The target is orotidine 5'-phosphate decarboxylase from Actinomycetota.

Target sequence: MTDKYESLDELFEDEEFEVSEESQDNVPPEVKSRLALALDVDDLIDARRLAGSLFDFFGTVKVGLELYAASGPDSVGVFTEAGFDVFCDLKLHDIPTTVHKAARVVGSVGARWVTAHVAGGEEMLKVAVEGLREGAESVGLPAPGVLGVTVLTSETVENQETIVSRCETALKAGCEGIICAAPDLEVTSKFSDKLIRVVPGLRMAGSESHDQVRVATPLEAISGGADILVIGRMITEAENPTDAAEELVSELLG

Starting minibinder sequence: MRRRRRYRSAGMSVVERGRTLWVELPADDPRVYDTLVRLLDNGFNVRVITSKDGRVVAFFAVARR

The predicted pose of the binder on its target:
């Protein structure tokens, strides 16, 4: 039987470590809890380094198809053990049996949320909710939630009845929330007391948009009622991601 | 108060949080094998992760029990 170590000096007795503190909790919890960092990379070590450098600013990391395809369920566990909530953005869409089994795995590895397409129907969403909870329960974790994907960014929504109908389906199925675009925050506001609203596709205030449809800033999305902001390239591709994150938090604090 | 510390020694980097260790080393570092063995002998479940280019190895170690 191996003995449990009591310190890193005992475990690595041949090493003389230089020590630094990586974390200070200077960002108010109510701001940090609203921010999800999109880890849109295909290398888990790079993702871990990026998330670690931004730990003070984000309570959540988002693991999408690229990172999940590269690293599988380890791309969830690594971040839950690092102290993040994990938003597992897989956009599940398959027959109910398959979705149920996939969601159970995602729950068992500690995801806080998983996404599933509302277009897959109420039955599929219900078993996603059930599977995710079963997986988390099997390892003694608190109940996680399914987020219903109501639109794709490439989809043109020609009437608001479709968005409202999709939110109703997500609610009936037991989803905790929805993924929606910032322009849809007004029409979805009647669900705000029952569904959290997670908003991607934002840009920094003052960034130029030469020939694009106007996109919301983080502050505009919060003012419109977003519960969670998904933050990606505006921070991760900045010249200095930490400085960009500081600027974002400062703007949200007002 | 929750704190995260980074420990560095000659190209090895260790981040400790609760019952987990995240250890990074150059993949060709002579300490790689001994590090893995030490973690296993001290009751960790270890996942071995390599960078896409194969130049860095990380040990994601979670203490049993």
């Amino acid at each position: 039987m191996t003995d449990k170590y009591e310190s890193l000096d005992e475990l690595f007795e041949d090493e003389e470590f230089e020590v630094s503190e990586e974390s200070q909790d200077n960002v108010p919890p109510e701001v940090k809890s609203r921010l999800a960092l999109a880890l849109d990379v295909d290398d888990l070590i790079d993702a871990r380094r990026l998330a670690g450098s931004l730990f003070d600013f984000f309570g959540t990391v988002k693991v999408g198809l690229e990172l999940y395809a590269a690293s599988g369920p380890d791309s969830v566990g690594v971040f839950t053990e690092a102290g993040f909530d994990v938003f597992c953005d897989l956009k599940l869409h398959d027959i109910p049996t398959t979705v149920h089994k996939a969601a159970r795995v995602v729950g068992s590895v500690g995801a806080r949320w998983v996404t599933a397409h509302v277009a897959g129907g109420e039955e599929m969403l219900k078993v996603a909710v059930e599977g995710l909870r079963e997986g988390a329960e099997s390892v003694g974790l608190p109940a996680p939630g399914v987020l219903g994907v109501t639109v794709l960014t490439s989809e043109t929504v020609e009437n608001q009845e479709t968005i409202v109908s999709r939110c109703e389906t997500a609610l009936k199925a037991g989803c905790e929330g929805i993924i929606c675009a910032a322009p849809d925050l007004e029409v979805t506001s009647k669900f705000s007391d029952k569904l959290i609203r997670v908003v991607p596709g934002l840009r920094m205030a003052g960034s130029e948009s030469h020939d694009q449809v106007r996109v919301a800033t983080p502050l505009e999305a919060i003012s419109g009622g977003a519960d969670i902001l998904v933050i990606g390239r505006m921070i991760t591709e900045a010249e200095n991601p930490t400085d960009a994150a500081e600027e974002l938090v400062s703007e949200l604090l007002g | 108060m929750r704190r995260r510390r980074r420990y560095r020694s000659a190209g090895m980097s260790v981040v400790e949080r609760g019952r987990t260790l995240w250890v990074e080393l150059p993949a060709d570092d002579p300490r790689v094998y001994d590090t893995l063995v030490r973690l296993l002998d001290n009751g960790f479940n270890v996942r071995v992760i390599t960078s896409k280019d194969g130049r860095v190895v990380a040990f994601f170690a979670v203490a049993r029990r």

All structures and binding effects described here are computational predictions rather than measurements.

The mutation R6F improves predicted affinity for the target. In the binder's first strand, R6 pairs its backbone with the target's S20 and forms a salt bridge with E22. Phenylalanine keeps the pairing and gives up the bridge, lying instead along the target's S20, E21 and E22. This broader contact plausibly repays the lost charge pair, and the mutant becomes the incumbent.

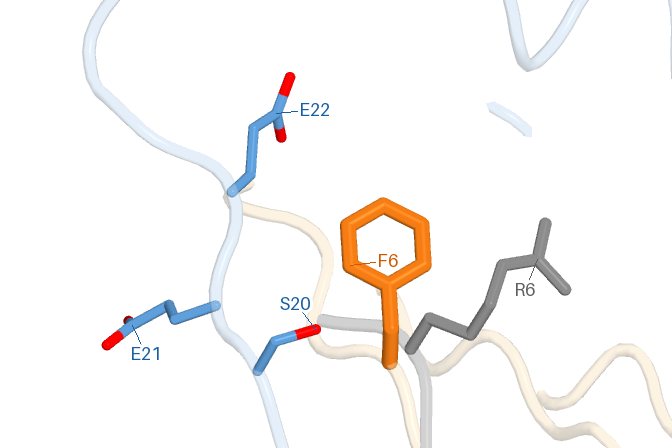
R6F beside the target's S20, E21 and E22, with the old side chain in gray, the new in orange and target residues in blue. Throughout, dashed lines are the polar contacts of just the one model drawn; the description keeps to bonds found in a majority of the models.

Relative to the incumbent, R5Q/K52L/F60Y is predicted to bind far worse. Q5, in the first strand, exchanges a salt bridge with the target's E21 for a hydrogen bond, while L52, in a loop, loses one with D42. Y60, in the fifth strand, keeps its contacts and adds a hydrogen bond to the target's G77 backbone. Removing positive charge near acidic residues may be costly, but the individual effects cannot be separated.

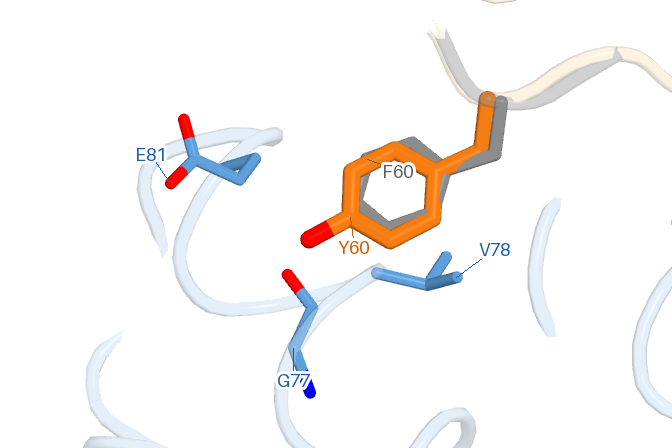
F60Y with the target's G77, V78 and E81.

Where R3E/E24Q/K52R is introduced, modelled affinity falls steeply. E3 brings a negative charge close to the target's E21, and Q24, in the third strand, loses the salt bridge to the target's R49. R52 stays against D42 and D43 but, although still positive, does not reproduce lysine's bridge to D42. Poorer charge matching is a reasonable explanation for the combined loss.

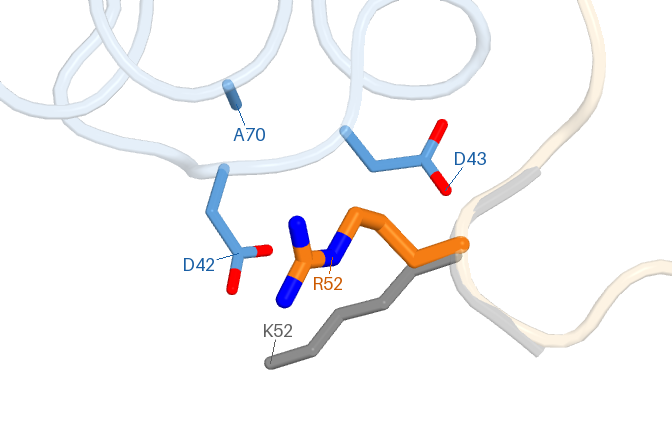
K52R with the target's D42, D43 and A70.

R17Y greatly weakens predicted affinity. From the second strand, R17 donates a hydrogen bond to the target's E81 backbone and rests against A82. The mutant cannot be placed on the target with confidence, so there are no reliable new contacts to explain the result.

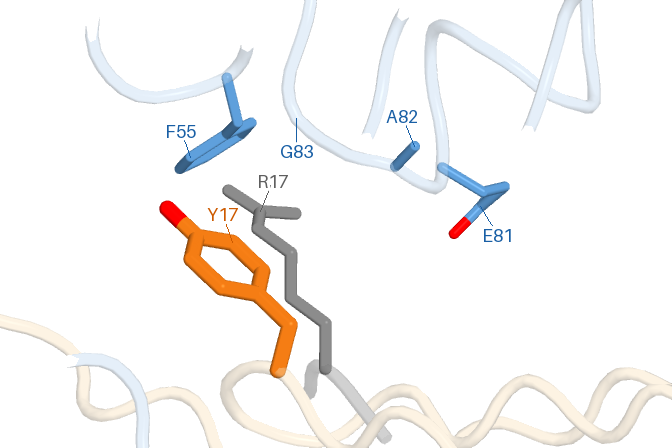
R17Y laid onto the earlier design's pose, with the target's F55, E81, A82 and G83.

Compared with the incumbent, R3K is expected to bind about equally well. R3, in the N-terminal loop, only grazes the target's E21 and E22, and lysine merely brushes E22. Exchanging positive side chains at such a peripheral site seems to matter little, and arginine stays.

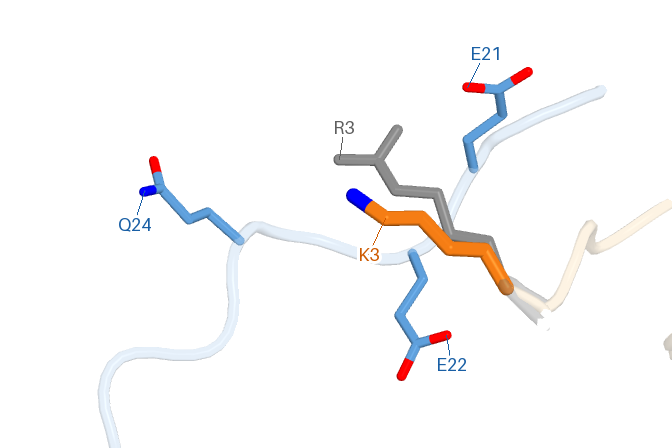
R3K near the target's E21, E22 and Q24.

With R4M, computed affinity is essentially preserved. In the same loop, R4 forms a salt bridge and backbone hydrogen bonds with the target's E22, and also contacts G52 and F55. Methionine lies against G52 and F55 while its backbone bonds move to S23. The binder's R5 loses its bridge to E21, and R17 its bond to E81. Gains and losses appear to cancel, and the incumbent is unchanged.

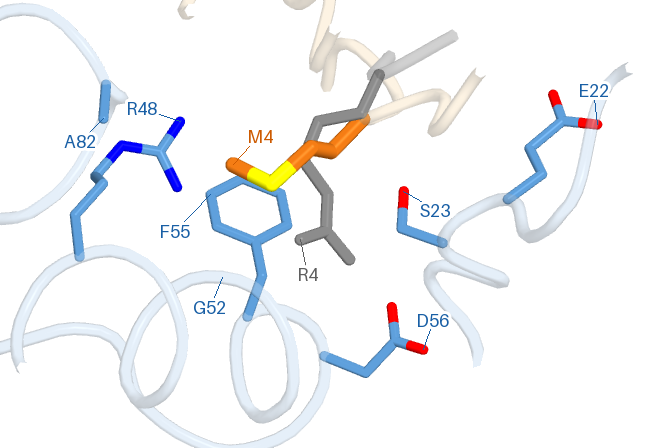
R4M with the target's E22, S23, G52 and F55.

F6D/R17Q/R31H sharply lowers predicted affinity. The mutations remove the ring lying along the target's S20 to E22, the arginine that bonds to E81, and the arginine in the binder's helix that pairs with E15. Aspartate might also be repelled by E21 and E22, but without a trustworthy pose this remains conjecture.

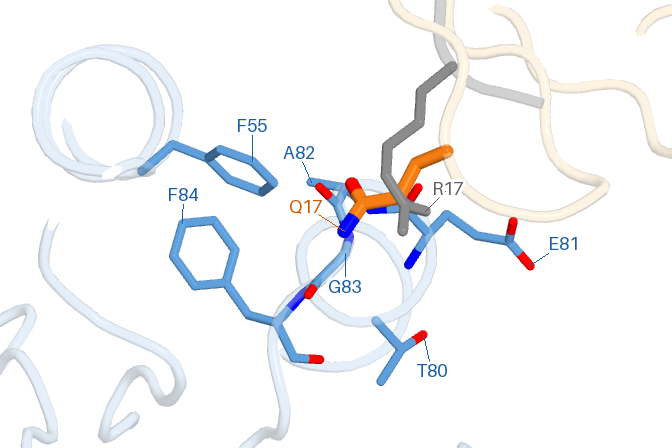
R17Q laid onto the earlier design's pose, with the target's E81, A82 and G83.

Against the incumbent, F6P/L39F/K52Y is modelled as a much weaker binder. P6 has no stable contact with the target, and Y52 loses the bridge to D42, although F39, in the helix, gains closer contact with the target's L11 and F12. The binder shifts, and its second strand now pairs with the target's E18 and S20. Proline lacks the amide hydrogen used in strand pairing, so it may drive the rearrangement, though it is not tested alone.

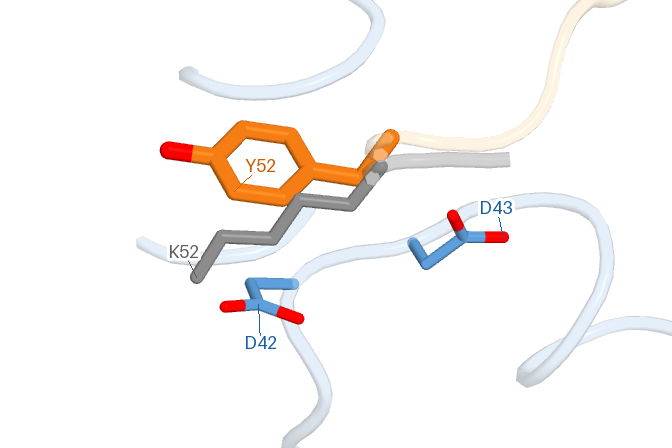
K52Y with the target's D42 and D43.

Where R4M/A10R/R17Y is made, predicted affinity climbs. M4 bonds through its backbone to the target's S23 and lies against F55 and A82. Y17 gives up the hydrogen bond to E81 and settles on F55, A82 and G83. In the loop after the first strand, R10 forms a salt bridge with the target's E15, where alanine had no lasting contact.

Alone, R4M is neutral and R17Y strongly unfavorable, so the outcome depends on context. Methionine and tyrosine may jointly cover the nonpolar patch at F55 and A82, or the new bridge may steady the complex, but no mutant distinguishes these explanations. All three mutations are carried forward in the new incumbent.

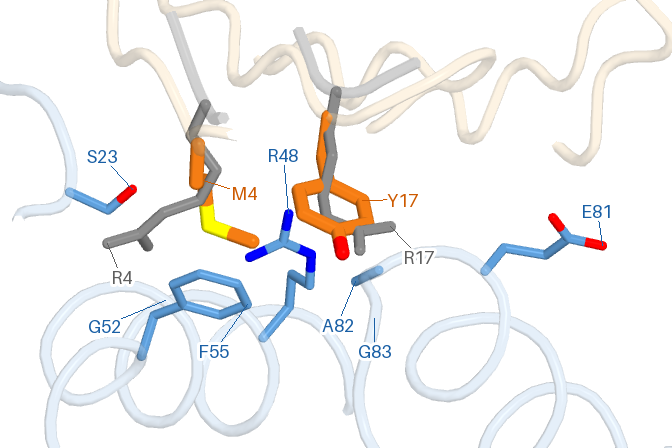
R4M and R17Y with the target's S23, F55, A82 and G83.

R10P/R31L/R38L weakens predicted affinity by a large margin. R10 and R31 both pair with the target's E15, while R38, also in the helix, pairs with D14 and touches F12. None of the replacements holds a contact, and the binder shifts, losing its hydrogen bonds to S23. The arginines probably anchor this acidic loop collectively, although proline could also distort the binder's own loop.

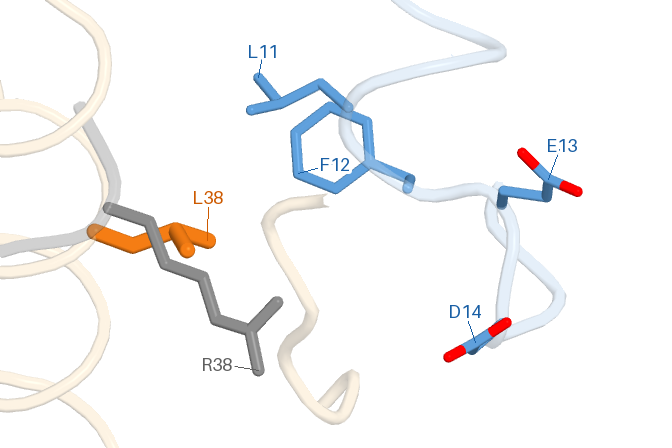
R38L with the target's L11, F12, E13 and D14.

Relative to the incumbent, R8K is predicted to bind much the same. Both residues touch the target's S20 and pair with E18 through the backbone, an interaction that does not need arginine's guanidinium group. The mutation is not adopted.

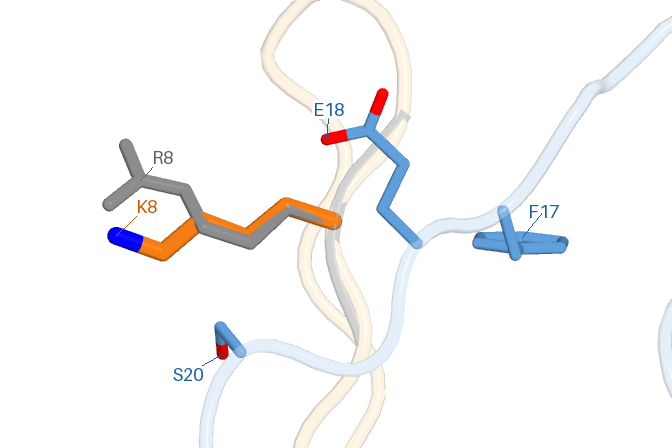
R8K with the target's F17, E18 and S20.

With S9N/V15Q/E24V, modelled affinity declines. At the end of the first strand, N9 still touches the target's F17 but loses serine's hydrogen bonds to E15 and E16. Q15, in the second strand, gains a hydrogen bond to the target's R48, whereas V24 loses the bridge to R49. The binder's R38 also parts from D14. The lost charge pairs may outweigh the new bond, though no single mutation can be blamed.

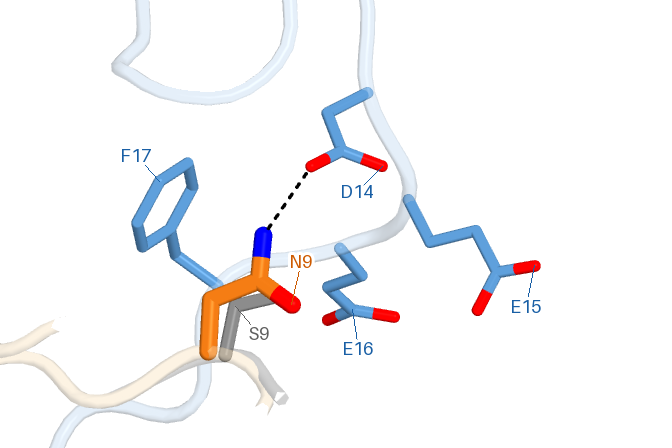
S9N with the target's E15, E16 and F17.

R3K, now made in the M4/R10/Y17 background, leaves predicted affinity about as it is. Here R3 contacts the target's E22 and Q24 and hydrogen-bonds to the S23 backbone, while lysine retains only the E22 contact. The extra interactions seem to contribute little, and the incumbent stands.

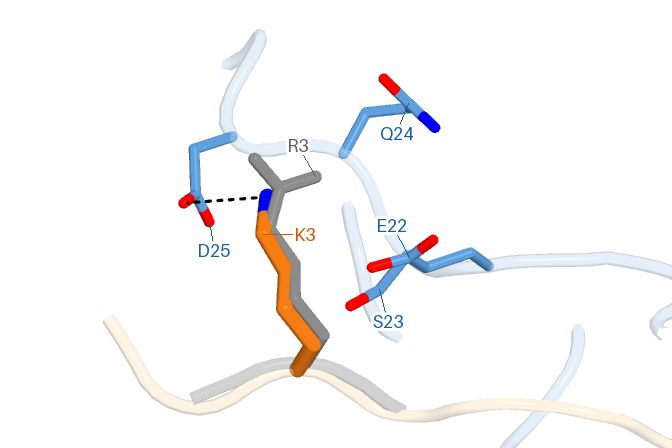
R3K with the target's E22, S23, Q24 and D25.

Compared with the incumbent, R5K is expected to bind similarly. Lysine remains against the target's E22 without arginine's salt bridge, and the binder's M4 gains contact with the target's R48. The bridge thus appears dispensable, at least while the positive charge remains. R5 is kept.

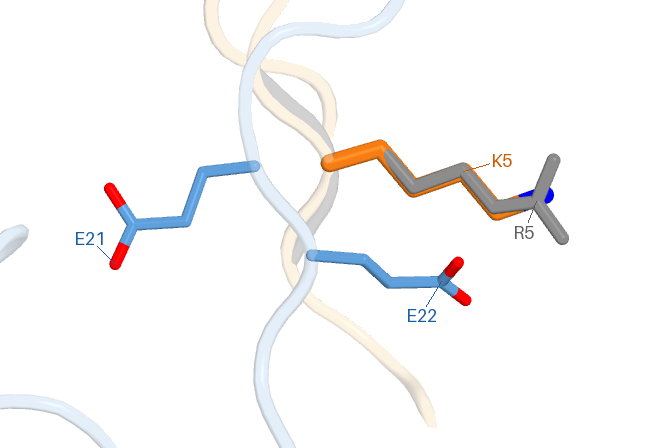
R5K with the target's E21 and E22.

Where S9A is made, computed affinity holds roughly level. Alanine touches the target's F17 but cannot make serine's hydrogen bonds to E15 and E16. Losing those bonds is therefore unlikely, by itself, to explain the decline with S9N/V15Q/E24V. Serine is retained.

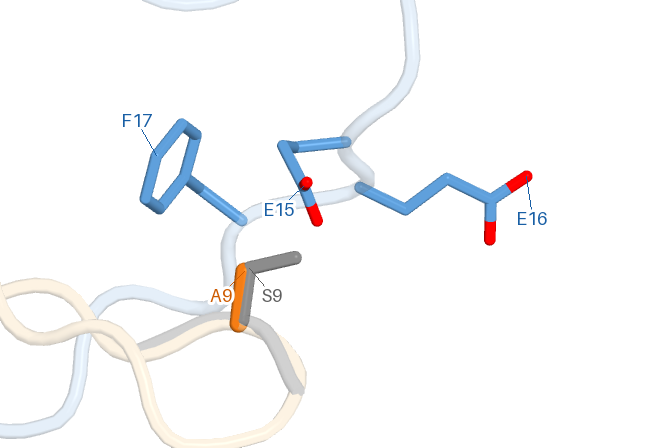
S9A with the target's E15, E16 and F17.

The best design overall carries R4M/R6F/A10R/R17Y. It is predicted to bind far better than the starting design, with a confidently modelled interface.

Final minibinder sequence: MRRMRFYRSRGMSVVEYGRTLWVELPADDPRVYDTLVRLLDNGFNVRVITSKDGRVVAFFAVARR

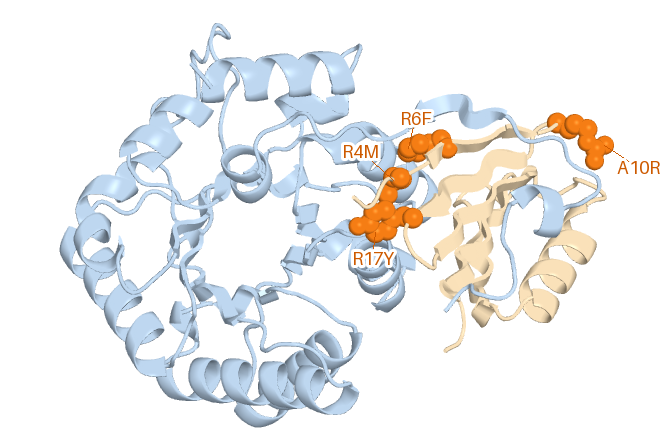
The whole final complex, with the target in pale blue, the binder in pale orange and side chains that differ from the start as orange spheres.

For this target, the predictions favor a binder whose first strand and preceding loop pair with the target's backbone from E18 to S23, with an aromatic ring at binder position 6. Methionine at 4 and tyrosine at 17 suit the target's F55 and A82, but are favored only together with arginine at 10. Other nonpolar contacts persist without being tested individually: the binder's Y7, M12, V14 and L21 cover the target's L8 and F17, while W22, I49, V56, A58 and F60 cover the surface around I45 and V78.

Around these patches, the predictions favor complementary charge. The binder's R10, R31 and R38 face the target's D14 and E15, K52 faces D42, and E24 faces R49. Every mutant that replaces one of these residues fares worse, although always with other mutations present. Lysine serves as well as arginine at binder positions 3, 5 and 8, and alanine suffices at 9. The changes to avoid are tyrosine at 17 on its own and, on the less direct evidence of combined mutations, proline at 6 or 10 and acidic side chains facing the target's E21 and E22.